# Mutational analysis of a minibinder against branched-chain amino acid aminotransferase

The target was a protein annotated as a branched-chain amino acid aminotransferase, possibly a single domain of it. The site spanned a sheet bearing aromatic and acidic side chains, its acidic loops, and a strand edge beside a helix.

Target sequence: MSLKNRLQDVLKEGQALTDFEYDEAARHNWPLEGARIKEEARFADVYIERVDKETEEMIQTEASSFLNTPLTYVKKQQKEFIYIESKWFDVVKVDGLAVEWDEVFQTYTVLFGLKRPKKDTGILKEMLSPFNGAQLQFNGQDGLFDVNLQLLELDDIQEDTPFIDVISAMYRYLFHLIMQLEMNDSKNGSNS

Starting binder, 63 residues: EEEEENANGISTREERRAKVARLRIPAPTEDLVIFGDGGDSILFYILYIIQYTIRVTRRLRAQ

Computed backbone of the complex, before any changes:
Amino acid sequence: MSLKNRLQDVLKEGQALTDFEYDEAARHNWPLEGARIKEEARFADVYIERVDKETEEMIQTEASSFLNTPLTYVKKQQKEFIYIESKWFDVVKVDGLAVEWDEVFQTYTVLFGLKRPKKDTGILKEMLSPFNGAQLQFNGQDGLFDVNLQLLELDDIQEDTPFIDVISAMYRYLFHLIMQLEMNDSKNGSNS
Amino acid sequence: EEEEENANGISTREERRAKVARLRIPAPTEDLVIFGDGGDSILFYILYIIQYTIRVTRRLRAQ
């Protein structure tokens, strides 16, 4: 099911699209019409969990007010990482986001599973190669890619960026990523 | 009941624990690629192995 169809399904279920999503649809001549929502409202209800890095056990879930916390939280609290999940990540084929300070690489890192087939390895290498410190491998057990990116490599993110804006920036990046992968599917689909 | 703040989640508790464990740091495989402009892919691979070893060691100590 294509990205266009997934956005159509959101509208069919009576839910809203963001201005970003409508703008991208307009750029591609996708005739989408319906309710609008601001990114801050769209992602205000994400599931947020602070996780102990050593035990991998939940420390605590956090309410939406935690999204106002700046990214530096994970550098100040290096024993934790932040796990985030949202039904909206299904639109971009991502299973969840983990955000942490990587003490070995000394960087802010986002980790996620990208639900795409192993045959995408070549194009993903091309798309990720400009990002310093990006990591990619296919996870055959779960049938997805394990991806790791340095957050400060994205133009919209700095240390004082609140988590709501980190999530929104990641979603926009992943939206473009999945769109390019699906465009490549259309080219390769005719070759059988 | 213990996870009252869990109402916003979309995964079951078991599914979420599996995701959390996987996302921590994946075991390196033959498919692992690390991108860098430092010109020394061996150094980046060693750093990944150090990172992975630290995470595994901490997990064993927590048992």

All structures and effects reported here were computed, and none rests on a binding measurement. Each step mutated the binder and compared it with the parent, the best design up to that point.

## 1. R59Y

R59, in the binder's second helix, packed against target E56 and formed a salt bridge with it. The mutation was predicted to be beneficial and was carried forward. Y59 lay against target T55 and E56, suggesting that a ring covering this loop could replace the charge pair.

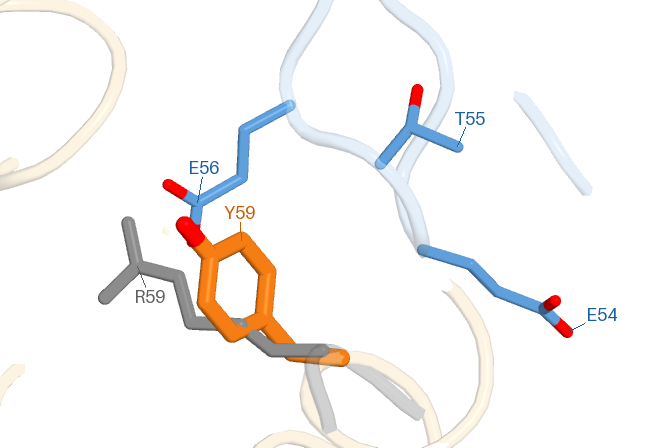
R59Y near target E54, T55 and E56, with the old side chain gray, the new one orange and target residues blue. Dashes in these pictures mark polar contacts in a single prediction; a bond that most other predictions lack is treated as absent in the text.

## 2. K19Y, V33M, Q51H, R55N

In the first helix, K19 touched target Y83 and D95 and paired with E85. V33, in the binder's strand, contacted target K125 and L136. Q51 hydrogen-bonded to target D102, and R55 paired with E100.

Predicted affinity was lower. The binder shifted, Y19 only grazed target G113, H51 lost the hydrogen bond and N55 had no lasting contact, although M33 kept its backbone pairing. Removing two positive charges from an acidic site may have contributed.

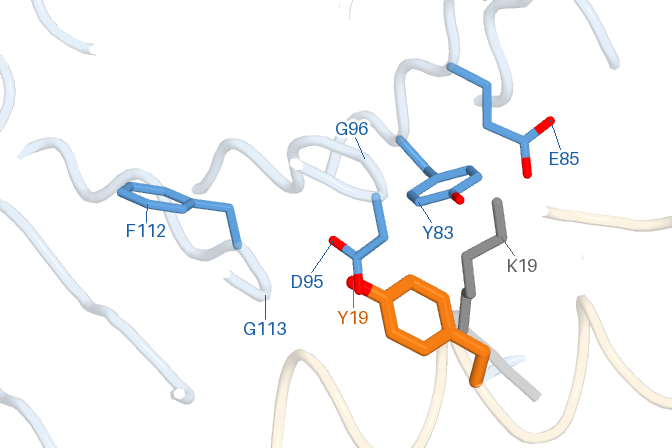
K19Y near target Y83, E85, D95 and G113.

## 3. G9P, K19Y

G9, in the N-terminal loop, lay at the fringe of target Y47 and E85, while K19 formed a salt bridge to E85. The variant was inferior by the score. It could not be placed reliably on the target, so the cause remained unclear, though both K19Y variants had now fared poorly.

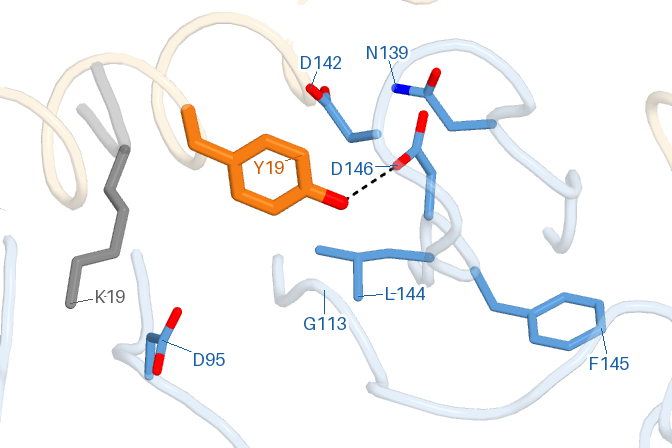
K19Y near target D95, D142, L144 and D146.

## 4. R58A

R58, in the second helix, rested on target E54 and paired with E103. The mutation was predicted to be neutral, and the parent was retained. A58 still touched E54, and the lost salt bridge appeared dispensable.

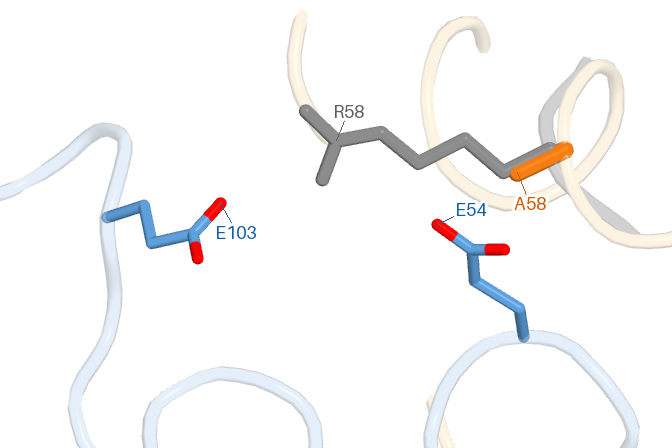
R58A near target E54 and E103.

## 5. P26V

P26, in the loop after the first helix, packed against target D146. The variant was expected to be a weaker binder. V26 kept that contact, so local packing did not explain the result. Farther away, binder I10 and K19 lost contacts while R24 and R55 gained salt bridges.

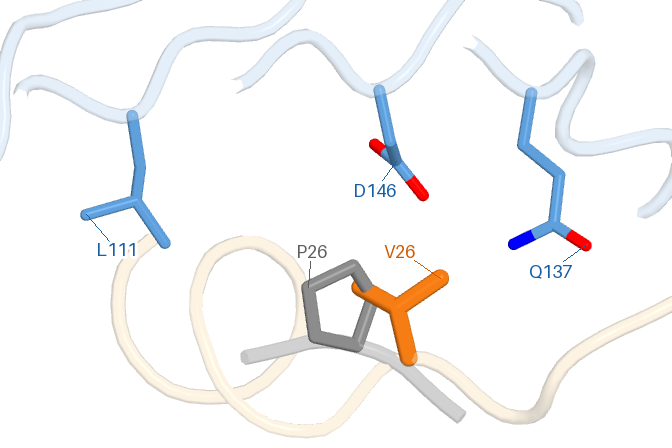
P26V near target L111, Q137 and D146.

## 6. L47W, Y48V

In the second helix, L47 lay against target V104 and F105, and Y48 against Q135. Together the mutations were predicted to be deleterious. W47 kept both partners and V48 touched target F105 and Q135, but binder F44 lost contact with F105. The altered shapes may have fitted this hydrophobic patch less well.

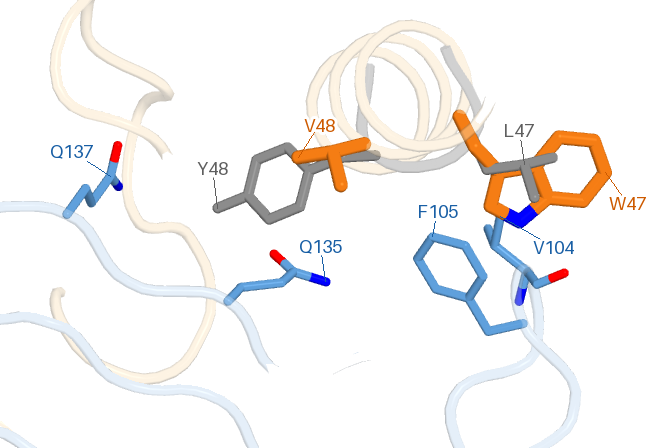
L47W and Y48V near target V104, F105 and Q135.

## 7. I54M, R55F, A62K

Along the second helix, I54 brushed target E103 and V104, R55 paired with E100 despite nearby K53, and A62 touched E54. This combination was inferior by the score. Neither M54 nor F55 held a contact, and K62 scarcely reached the target. Losing the E100 salt bridge was one plausible cause.

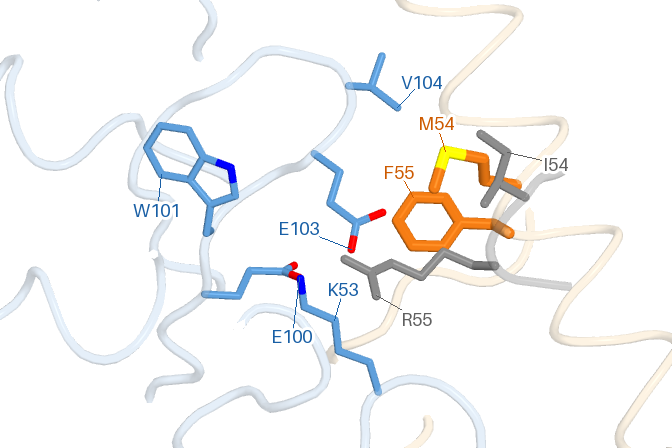
R55F and I54M near target K53, E100, E103 and V104.

## 8. Q51N, R55M

Q51 hydrogen-bonded to target D102 and packed on V104 and F105, while R55 paired with E100. Predicted affinity was lower with these mutations. The shorter N51 retained only F105, and M55 found no stable partner. Both links to the acidic side chains were gone, which probably accounted for the decline.

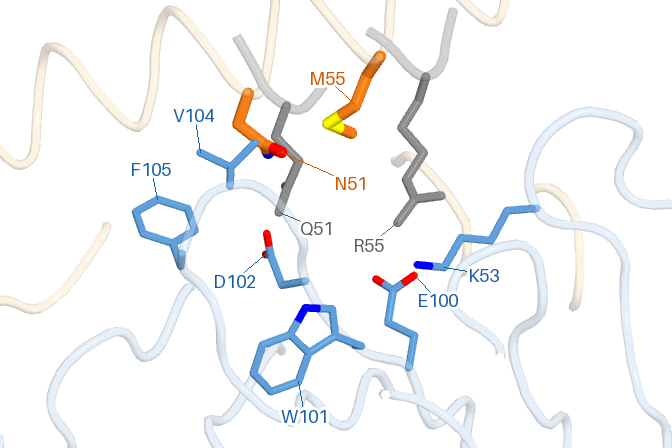
Q51N and R55M near target E100, D102, V104 and F105.

## 9. I10V, K19R, L23V, L47F

I10 contacted target residues E85 to K87, and K19 paired with E85. L23, in the first helix, sat on target Y83, A98, L111 and F112, and L47 on V104 and F105.

The variant was expected to bind more weakly. In a shifted pose, V10 disengaged, R19 paired with target D95 and D146, V23 kept only L111 of its former partners, and F47 lost F105. Reduced hydrophobic packing may have outweighed the new salt bridges.

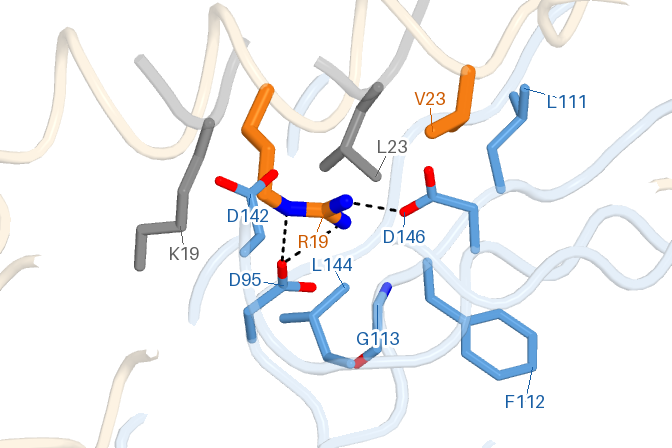
K19R and L23V near target D95, L111, F112 and D146.

## 10. T29S, Q51R

T29, in the loop before the strand, hydrogen-bonded to target Q137, and Q51 to D102. The variant was superior by the score and became the parent.

S29 preserved the bonds to Q137. R51 formed a salt bridge with target D102 and a hydrogen bond to Q135 while still packing on V104 and F105. Arginine's long stem and charged tip likely suited this mixed surface, although the two mutations were not tested separately.

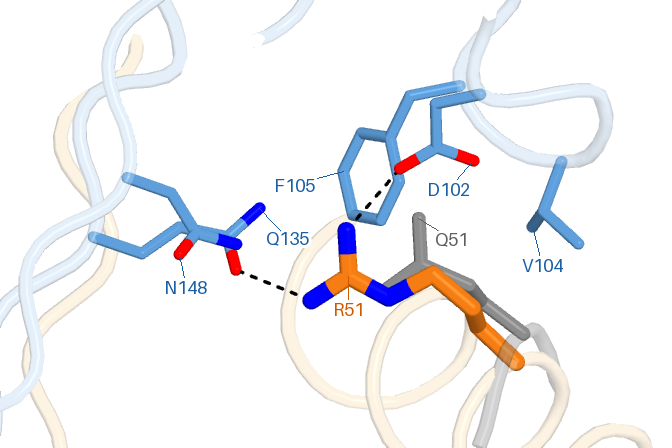
Q51R near target D102, V104, F105 and Q135.

## 11. S11T, L23R, P26Q, D37S

S11 hydrogen-bonded to target E85, L23 packed on Y83, L111 and F112, P26 touched D146, and the backbone of D37 bonded to N132. Predicted affinity was much higher, and all four mutations were kept.

R23 still lay on target L111 and F112 but also paired with D95 and D146, whereas T11, Q26 and S37 made little or no contact. Binder R13 engaged target Y47 and E85 as R16 left Y47 and Y83. R23 offered the most evident explanation, a hydrophobic stem with a charge matching the acidic rim, but its share was not isolated.

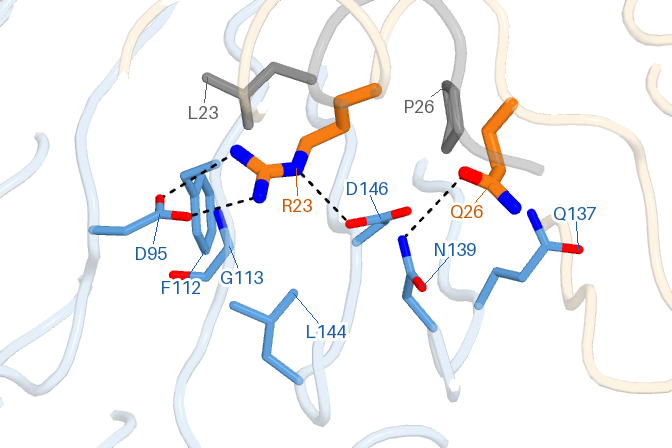
L23R and P26Q near target D95, F112, Q137 and D146.

## 12. R13S, L32G, F35W, R51M

R13 and R51 paired with target E85 and D102, respectively, and L32 touched Q137. F35 packed among target K125, L128, S129 and A134, with backbone bonds to G133 and A134.

The set was predicted to be strongly deleterious. No dependable complex was obtained. Two lost charges, a more flexible loop or crowding by tryptophan could each have contributed.

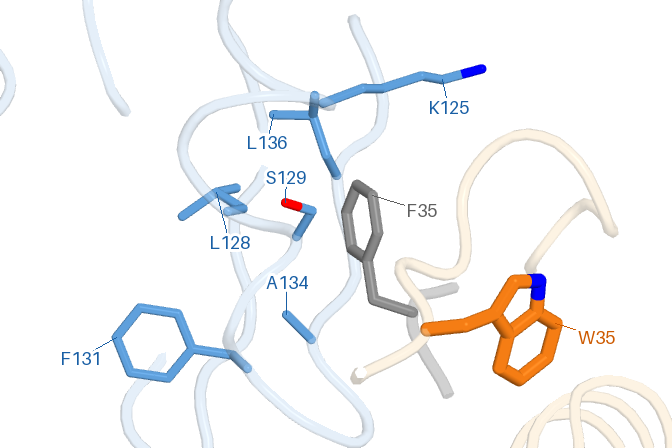
F35W near target K125, L128, S129 and A134.

## 13. E3D, R17D, R51K, I54N

E3 had no persistent contact, and I54 grazed target V104. R17 packed on target E49 and V51 and paired with E49, while R51 bridged D102 and Q135. This design was far inferior by the score.

The binder moved, and both D17 and R13 lost their contacts. K51 kept the salt bridge but not the bond to target Q135, while D3 and N54 remained peripheral. Repulsion between D17 and target E49 may have dislodged the first helix.

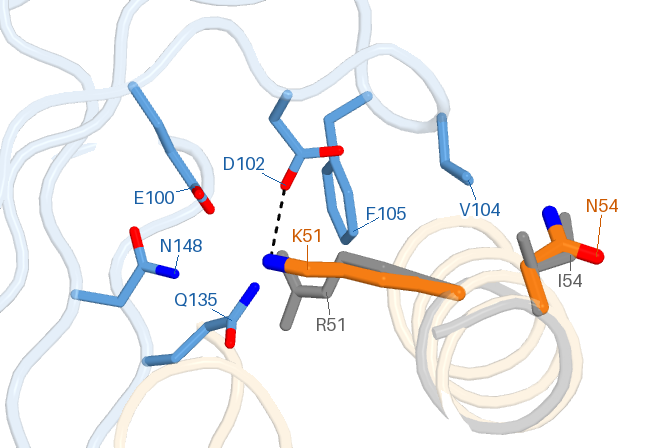
R51K and I54N near target D102, V104, F105 and Q135.

## 14. A27P, I42L

A27, in a loop, only skimmed target Q137, and I42, in the second helix, had no steady partner. Predicted affinity was essentially unchanged, and neither mutation was kept. P27 and L42 stayed just as peripheral, which probably explained the tolerance.

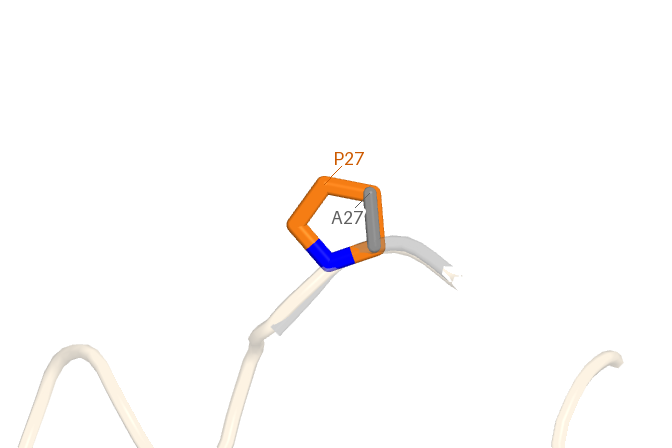
A27P, with no target residue close enough to be drawn.

## 15. E14A, A27P, I34V

E14, in the first helix, made no regular contact, A27 brushed target Q137, and I34, in the strand, packed on Q135. The mutations were predicted to be neutral together, so the parent stood. V34 still reached Q135, and the other two positions gained nothing, consistent with the unchanged outcome.

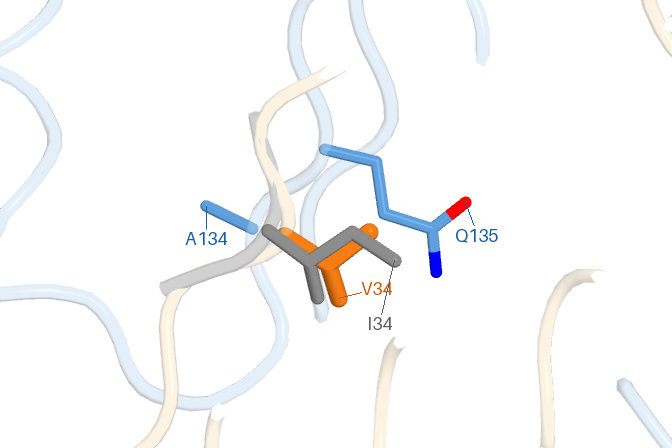
I34V near target A134 and Q135.

## 16. V20A, I25K, I34V

In the first helix, V20 packed on target Y83 and A98, and I25 grazed E56. I34 lay against target Q135. The variant was expected to be a stronger binder and was adopted.

A20 retained target Y83, K25 formed a salt bridge with E56, V34 kept Q135, and binder R17 gained contact with target M58. Since I34V had appeared in a neutral variant, the gain likely came from the new charge pair, the smaller residue at position 20, or both.

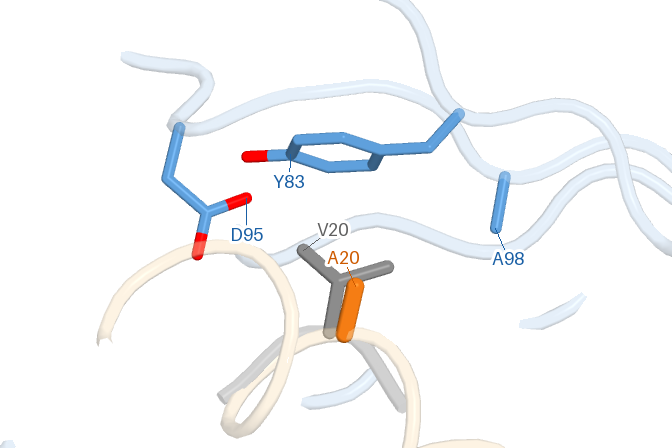
V20A near target Y83, D95 and A98.

## Final design and interface requirements

The design from step 16 was the best overall. It was far superior to the start by the score, and its interface was predicted with confidence. It carried S11T, V20A, L23R, I25K, P26Q, T29S, I34V, D37S, Q51R and R59Y.

Final binder: EEEEENANGITTREERRAKAARRRKQAPSEDLVVFGSGGDSILFYILYIIRYTIRVTRYLRAQ

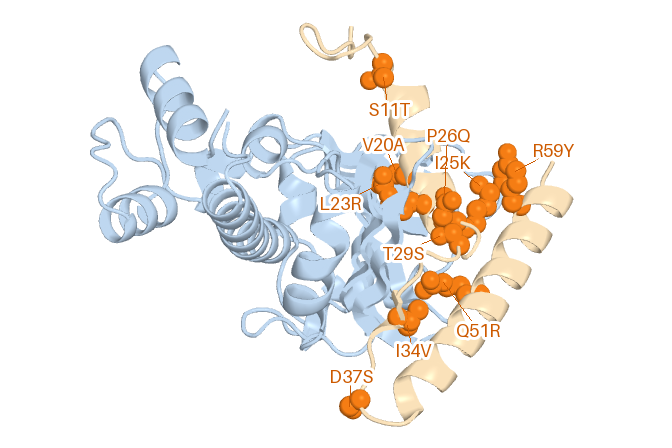
The final complex, with the target pale blue, the binder pale orange and side chains that differ from the start shown as orange spheres.

The predictions favored long, positively charged side chains facing the target's acidic residues. Binder R13 and R16 met target E85, R17 met E49, K25 met E56, and R24 and R55 met E100. Arginine was especially suited to mixed surfaces, with R23 spanning target L111, F112, D95 and D146, and R51 spanning V104, F105, D102 and Q135.

The favored design also paired the backbone of binder V33 and F35 with the target's strand edge, placed F35 against target L128 and A134, and hydrogen-bonded S29 to target Q137. Hydrophobic binder residues F44 and L47 covered target F105, and Y59 lay on target E56. Binder positions 14, 27, 42 and 58 tolerated the substitutions tried.

The predictions disfavored variants with an acidic residue at binder position 17, tyrosine at 19, valine at 26, a larger aromatic at 35 or 47, or an uncharged residue at 55. Apart from P26V, these were tested only in combination, so their individual effects remained uncertain.